Side-chain changes in a minibinder for a CDI immunity protein

The starting design is a helical minibinder of 85 residues that rests mainly on its fourth helix against the target, a CDI immunity protein domain-containing protein from Bacillota.

Starting binder: SGKKRELKKNSKDPVKQLIYKVFDKMPEEGKLPEELIDVAAELLAEEAPKLTPEQIADFKEIIDFYHKFFLDRYERLKEEGKKPN

Target: MFMNEKKIMDNEWNKNFIKGIFINKSRIMKCIDVILTKEEVVFDDVCMIATYSTYEDSDPEQCEMDEVVLSMEFAGYPEELSYLKYKEFFKLIEYGLEEKISRFEESEKEEILKELEKARSLVG

Predicted structure:
Amino acid sequence: MFMNEKKIMDNEWNKNFIKGIFINKSRIMKCIDVILTKEEVVFDDVCMIATYSTYEDSDPEQCEMDEVVLSMEFAGYPEELSYLKYKEFFKLIEYGLEEKISRFEESEKEEILKELEKARSLVG
Amino acid sequence: SGKKRELKKNSKDPVKQLIYKVFDKMPEEGKLPEELIDVAAELLAEEAPKLTPEQIADFKEIIDFYHKFFLDRYERLKEEGKKPN
């Protein structure tokens, strides 16, 4: 057996995940856009936000249509996974922005917040 | 594992390219968290003359993020009596 054991992570892990991704505007926008497109995004080869379309129904990692999967997979360590409903994921994005939004110029803030409002309208 | 992830090795972003090299150079599963720092430092020393201060800062911030996850995972596995093979 060559597969790593998978682990289901908790909310503190989720918080660290989102804060680490939110280094710049491009990463923040891609993260928000997962809610709009329902398509996966990969960061740095090892970090992914997956959706229902990422997996086949036979895949053990498969999520529900209303979920995302936060994934971190380093070589030699078990893949760590967290399953979130889109509403929970949206709240996590809001949490991640609390610290980081002030680091951006006003026009950048406006762009991020506009995209966030589009996502809010989709998650209800 | 599940569905294959897309790898964007063709990015023109020098910081992303350097990050890809760090993970490619990590030799085997089960390595210690400080090895990530050592590999990152070696590669940065080679490439720093070609990078802006902002790019260096971005690279360091990304590496610090992954080091935190790597260290946290390593400590959790040690507490649970499990180690990557």
């Amino acid at each position: 057996m060559f597969m790593n054991e998978k682990k289901i992570m908790d909310n503190e892990w989720n918080k660290n995940f989102i804060k680490g991704i939110f280094i710049n505007k491009s990463r923040i926008m891609k993260c928000i856009d997962v809610i709009l497109t329902k398509e996966e995004v990969v960061f740095d080869d090892v970090c992914m936000i997956a959706t229902y379309s990422t997996y086949e129904d036979s895949d053990p990692e498969q999520c529900e249509m209303d979920e995302v999967v936060l994934s971190m997979e380093f070589a030699g360590y078990p893949e760590e996974l967290s399953y979130l409903k889109y509403k929970e994921f949206f709240k996590l994005i809001e949490y991640g922005l609390e610290e980081k939004i002030s680091r951006f110029e006003e026009s950048e803030k406006e762009e991020i917040l506009k995209e966030l409002e589009k996502a809010r309208s989709l998650v209800g | 594992s599940g569905k294959k992830r897309e790898l964007k090795k063709n990015s023109k972003d020098p910081v992303k390219q350097l990050i890809y090299k760090v993970f490619d150079k990590m030799p085997e599963e089960g390595k210690l968290p400080e090895e990530l720092i050592d590999v990152a430092a070696e590669l940065l020393a080679e490439e720093a003359p070609k990078l802006t201060p902002e790019q260096i800062a971005d690279f360091k911030e990304i590496i610090d993020f992954y080091h935190k996850f790597f260290l946290d995972r390593y400590e959790r596995l040690k507490e649970e009596g499990k180690k990557p093979n």

Binder F65, Y66 and F69 cover a largely hydrophobic patch around target M72 and F74, while the first two helices reach toward acidic target residues, including D44 and D45. All structures and binding effects here are computed, not measured. Each round mutates the current lead, the best binder so far.

Q: Round 1 changes K to H at position 3, which has no stable contact, and F to V at position 69, which touches target W13, N16, F17, M72 and F74. Is predicted binding stronger or weaker?

A: Neither; about equal, so the lead stays. Binder H3 grazes target E40, and V69 keeps only target M72 and F74. A smaller hydrophobic residue seems tolerable at 69, at least in this pairing.

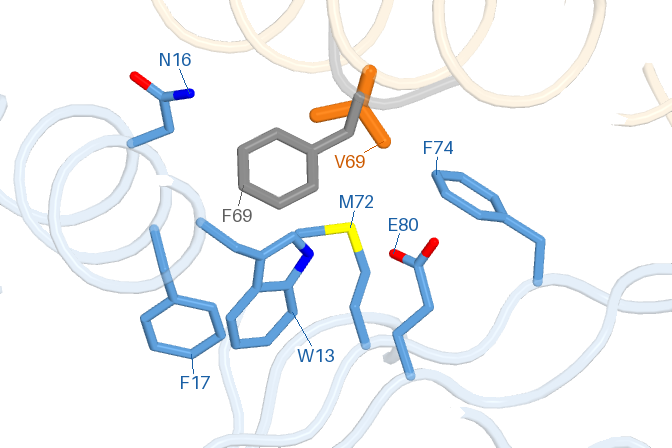
F to V at position 69, with the old side chain gray, the new one orange, and target residues including W13, M72 and F74 blue. Throughout, dashed lines are the polar contacts of just the one model drawn; the discussion ignores those that don't recur across predictions.

Q: Round 2 changes K to L at position 8, where the first-helix lysine grazes target D45. Does modelled binding drop?

A: No, it holds steady, and the lead is unchanged. The leucine rests against target D44 and D45, but the added contact brings no evident benefit here.

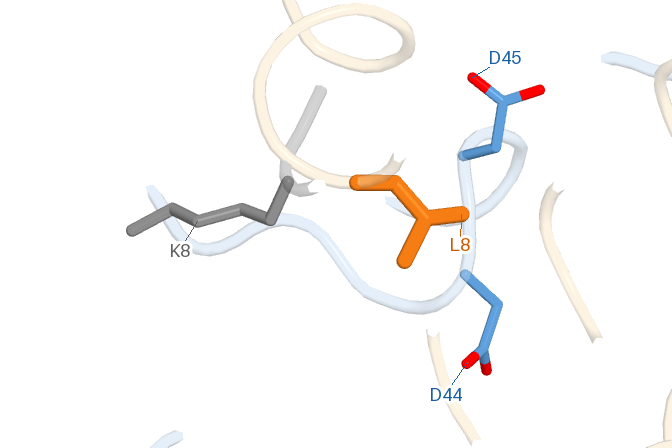
K to L at position 8, beside target D44 and D45.

Q: Round 3 changes F to K at position 69, replacing the ring among target W13, F17, M72 and F74. What is the predicted consequence for engagement?

A: Probably weaker engagement, and the mutation is dropped. No reliable pose emerges, so the new contacts are unknown. Burying a charge among hydrophobic residues is a plausible cost.

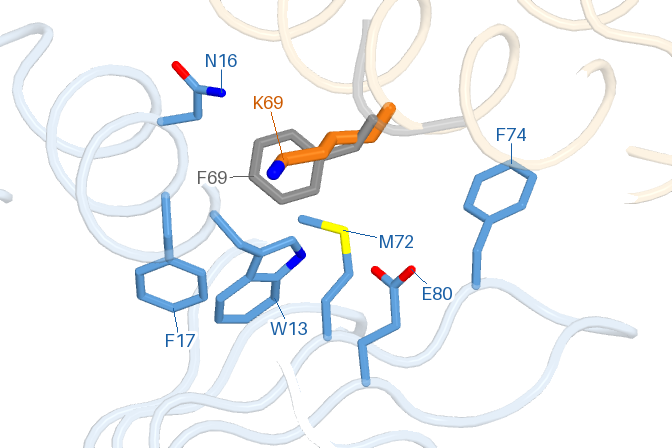
F to K at position 69, with target W13, F17, M72 and F74.

Q: Round 4 changes Y to I at position 74, where the fourth helix brushes target Y77. On a budget reserved for improved binding, does it qualify?

A: It doesn't; predicted binding is flat. The isoleucine makes no lasting contact, suggesting that the tyrosine contributes little in this lead.

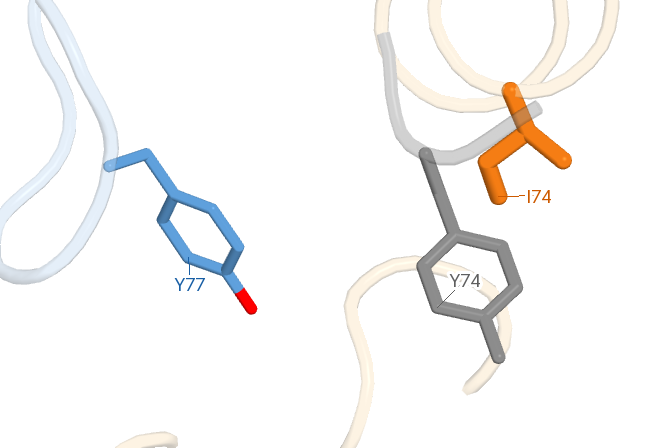
Y to I at position 74, near target Y77.

Q: Round 5 changes E to M at position 61, where the fourth-helix glutamate touches target I23 and forms a salt bridge with R103. What is the verdict?

A: Neutral; computed binding is flat and the lead stays. Methionine keeps target I23 but loses the bridge. New contacts nearby, such as binder I62 with target R27, may compensate.

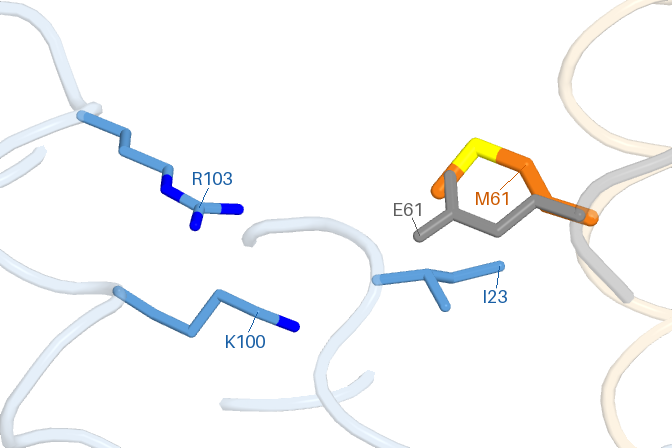
E to M at position 61, with target I23, K100 and R103.

Q: Round 6 changes K to N at position 31, a loop residue with a backbone hydrogen bond to target Y77. Will the binder engage more strongly?

A: No, about as strongly in the prediction, so lysine stays. Asparagine leans on target Y77 and preserves the bond, which presumably depends little on the side chain.

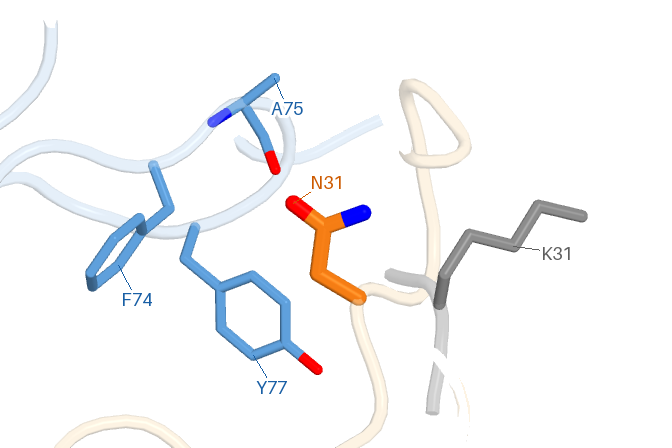
K to N at position 31, with target F74, A75 and Y77.

Q: Round 7 changes K to M at position 16, near the like-charged target K30, and F to W at position 65, against target G20 and M72. Is predicted binding stronger or weaker?

A: Neither; about equal, and both are left behind. Methionine meets target D44. Tryptophan adds target F17, C47 and a hydrogen bond to the N16 backbone. Binder Y66 loses target C47, so the larger ring may partly just redistribute contacts.

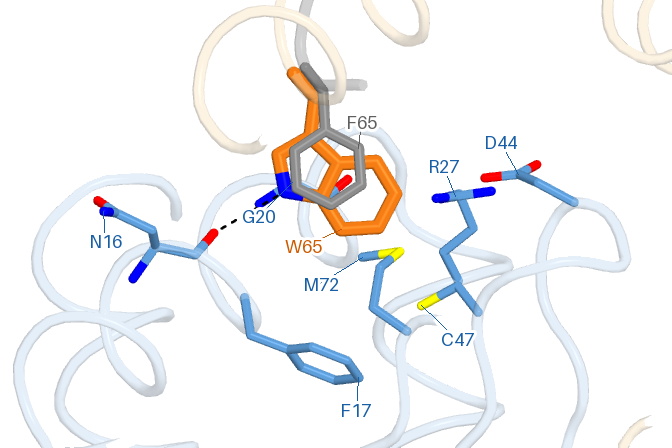
F to W at position 65, with target N16, F17, G20, C47 and M72.

Q: Round 8 changes Y to M at position 66 and F to L at position 69. Both rings touch target M72 and F74, and the tyrosine hydrogen-bonds to target D44. Does modelled binding drop?

A: Yes, it drops, and the lead stands. The variant cannot be placed with confidence. Since valine is tolerated at 69, losing the tyrosine is the likelier cause, though this pair cannot prove it.

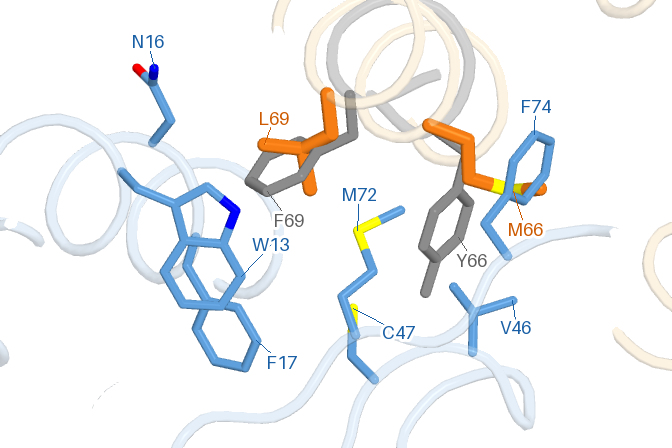
Y to M at position 66 and F to L at position 69, with target W13, V46, M72 and F74.

Q: Round 9 changes R to L at position 73. This fourth-helix arginine lies against target Y77, hydrogen-bonds to the P78 backbone and forms a salt bridge with E80. What is the predicted consequence?

A: Probably much stronger engagement, and this variant becomes the current lead. Leucine touches target Y77 and E80, while binder Y74 gains target Y77 and binder L77 gains target P78. A compact hydrophobic group may suit this aromatic loop better than arginine, whose polar bonds must repay the cost of shedding water.

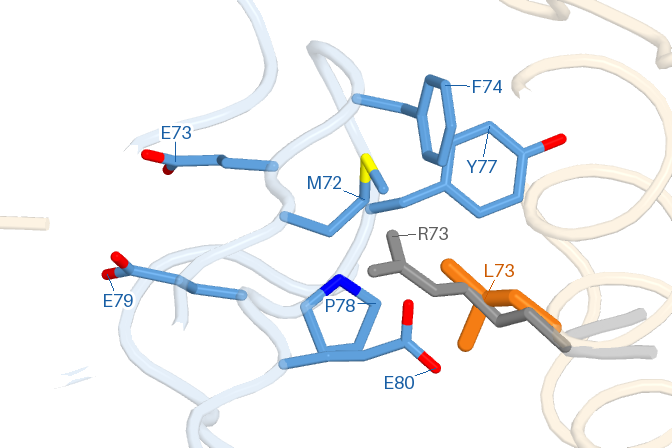
R to L at position 73, with target Y77, P78 and E80.

Q: Round 10 changes K to G at position 9, a first-helix site without a regular target partner. If only improvements are worth funding, does it qualify?

A: It doesn't; expected binding is flat. Glycine finds no partner either, consistent with a position outside the interface.

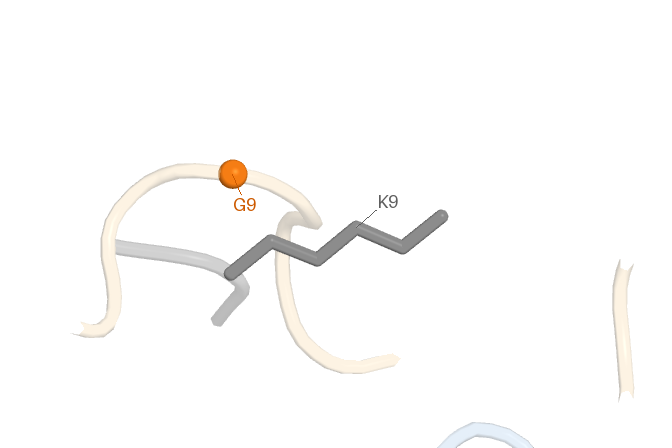
K to G at position 9, with the old binder overlaid on the new pose and no target residue close enough to draw.

Q: Round 11 changes K to Y at position 4, another first-helix lysine lacking a persistent contact. What verdict does it earn?

A: Neutral; predicted binding is flat, so lysine remains. Tyrosine reaches target D45, but a ring beside a carboxylate may offer little.

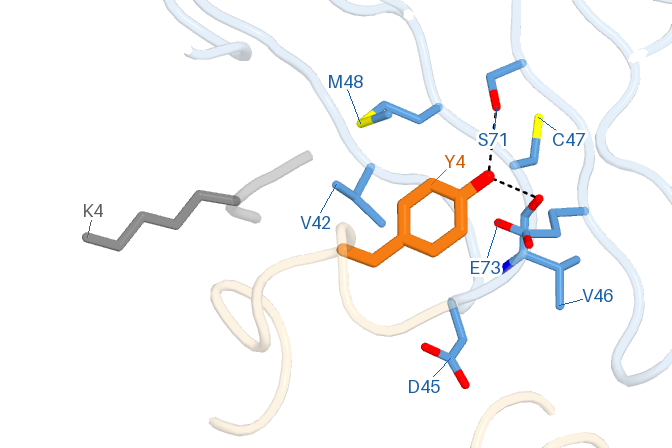
K to Y at position 4, with the old binder overlaid on the new pose near target V42, D45 and V46.

Q: Round 12 again changes K to L at position 8, where the current lead's lysine has no stable contact. Will the binder engage more strongly?

A: Yes, more strongly in the prediction, and the mutation is kept. Leucine again meets target D44 and D45, while binder Y20 loses both and binder F23 gains target D45. The leucine's contacts don't explain the difference from round 2; its value apparently depends on the background, which now includes binder L73.

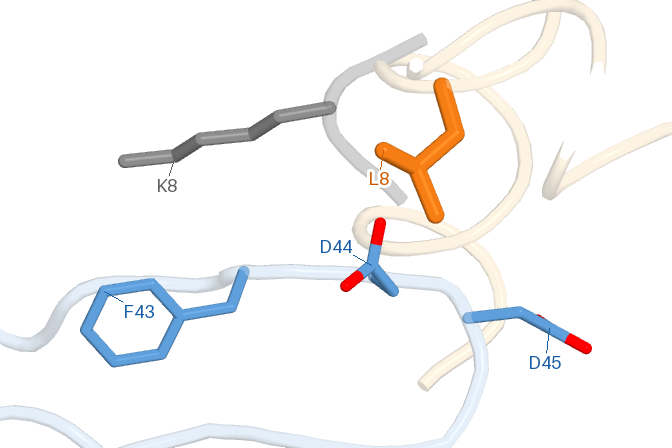
K to L at position 8, with the old binder overlaid on the new pose beside target F43, D44 and D45.

Q: Round 13 changes K to A at position 16, near target K30, and Y to A at position 20, now without a steady partner. Is predicted binding stronger or weaker?

A: Stronger, and both second-helix mutations join the lead. Binder A16 sits against target D44, and binder A20 skims target D45. Less charge repulsion or less bulk could help. Neither mutation is tested alone, and removing the same charge in round 7's pair brings no gain.

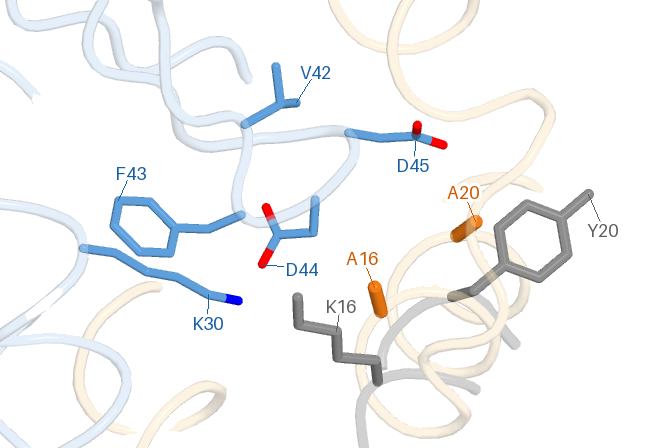
K to A at position 16 and Y to A at position 20, with target K30, D44 and D45.

Q: Round 14 changes I to S at position 62, where the fourth helix presses against target I23 and R27. Does computed binding drop?

A: Yes, it drops, so isoleucine stays. Serine hardly reaches either residue and is probably too small and polar to cover their nonpolar surfaces.

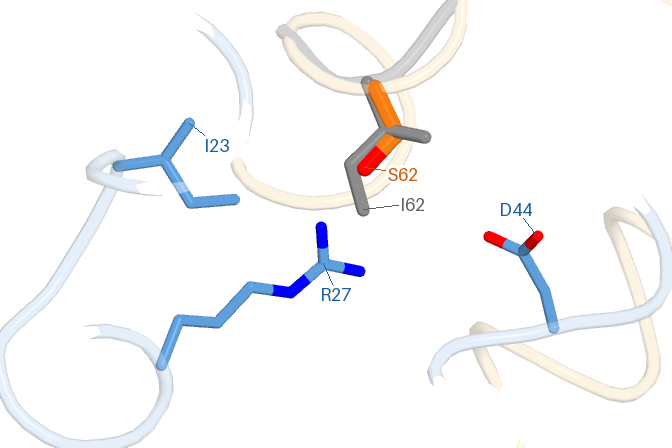
I to S at position 62, with target I23, R27 and D44.

Q: Round 15 changes F to M at position 69, where the ring contacts target W13, N16, F17, M72 and F74. What consequence is expected?

A: Probably no change in engagement, and the lead keeps phenylalanine. Methionine reaches all the same residues, suggesting that hydrophobic character matters more here than aromaticity.

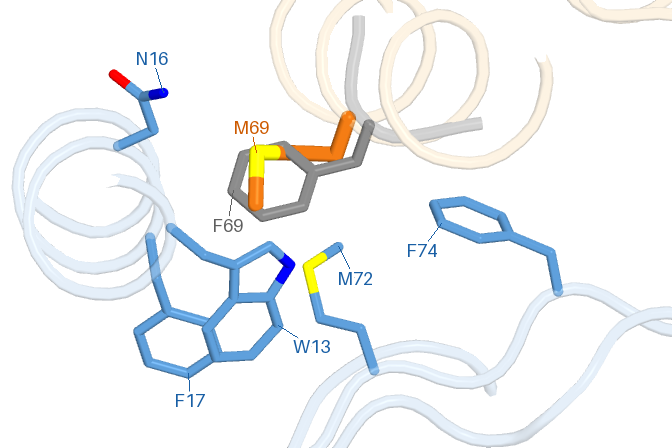
F to M at position 69, with target W13, N16, F17, M72 and F74.

Q: Round 16 changes P to V at position 27, a second-helix residue with no consistent target contact. With a budget only for better binders, does it qualify?

A: It qualifies; predicted binding goes up, and the lead takes the mutation. Valine touches target A75, plausibly extending the hydrophobic interface. Replacing proline may also ease the helix geometry.

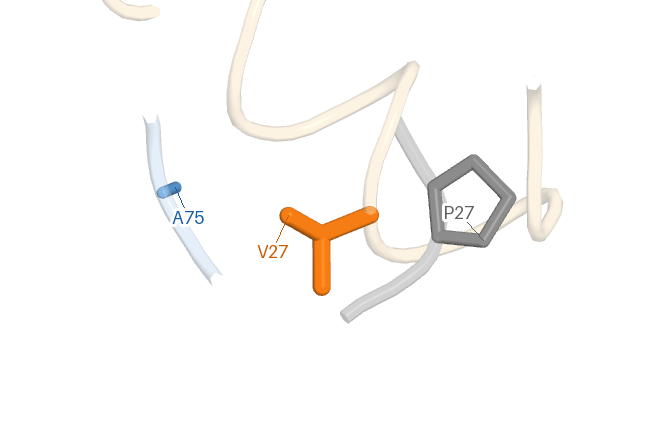
P to V at position 27, beside target A75.

Q: Round 17 changes I to N at position 62, against target I23 and R27, and Y to A at position 66, which spans target D44, V46, C47, M72 and F74. What is the verdict?

A: Very unfavourable; modelled binding falls sharply, and the pair is discarded. Asparagine hydrogen-bonds to target R27, while alanine only grazes target V46, M72 and F74. Lost packing at both sites probably outweighs the new bond, though their shares cannot be separated.

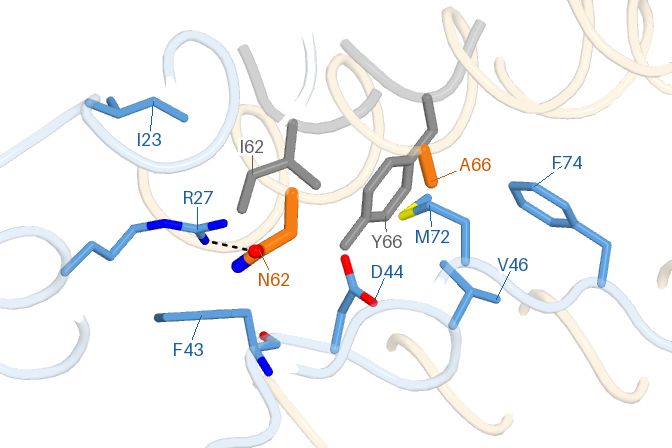
I to N at position 62 and Y to A at position 66, with target I23, R27, D44, V46 and F74.

Q: Round 18 changes Y to K at position 66, replacing the same ring and its hydrogen bond to target D44. Will the binder engage more strongly?

A: No, less strongly in the prediction, so tyrosine stays. Lysine forms a salt bridge with target D44 and retains V46 and F74, but loses C47 and M72. Charge pairing apparently cannot replace the ring's broad coverage.

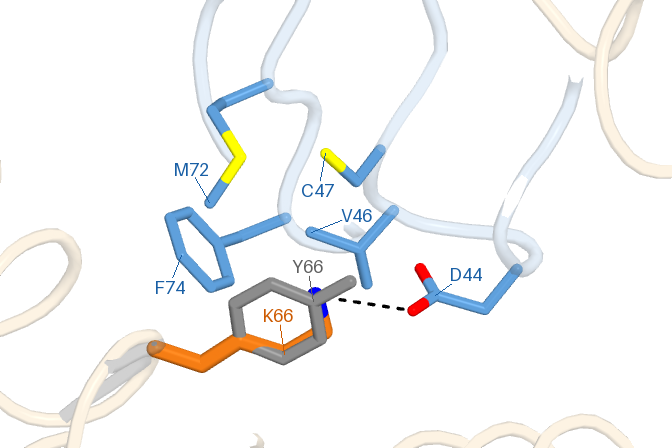
Y to K at position 66, with target D44, V46, C47, M72 and F74.

The best design overall comes from round 16. It carries the new residues L8, A16, A20, V27 and L73, has a confidently modelled interface, and is predicted to bind far better than the start.

Final binder: SGKKRELLKNSKDPVAQLIAKVFDKMVEEGKLPEELIDVAAELLAEEAPKLTPEQIADFKEIIDFYHKFFLDLYERLKEEGKKPN

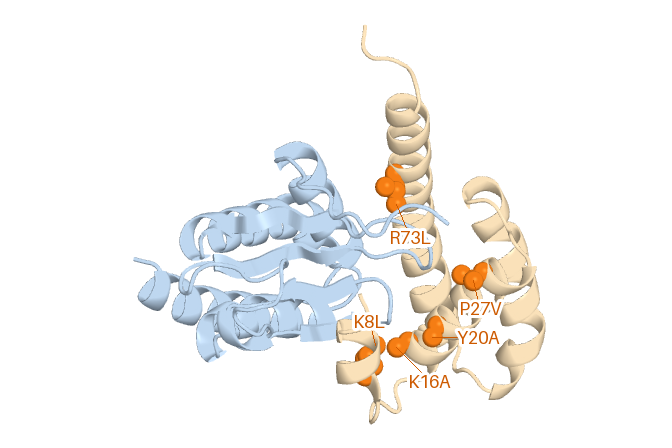
The whole final complex, with the target pale blue, the binder pale orange and side chains that differ from the start as orange spheres.

For this target, the predictions favour a hydrophobic face on the binder's fourth helix. I62 covers target I23 and R27, F65 lies over target G20 and M72, and Y66 combines broad packing with a hydrogen bond to target D44. Position 69 suits a nonpolar residue such as phenylalanine or methionine. Leucine at 73, beside target Y77, gives the largest predicted gain.

Around that core, the predictions favour leucine at 8 once L73 is present, the alanine pair at 16 and 20 near target D44 and D45, and valine at 27 against target A75. They argue against lysine at 66 or 69, small polar residues at 62, and giving up the ring at 66, even in exchange for a salt bridge.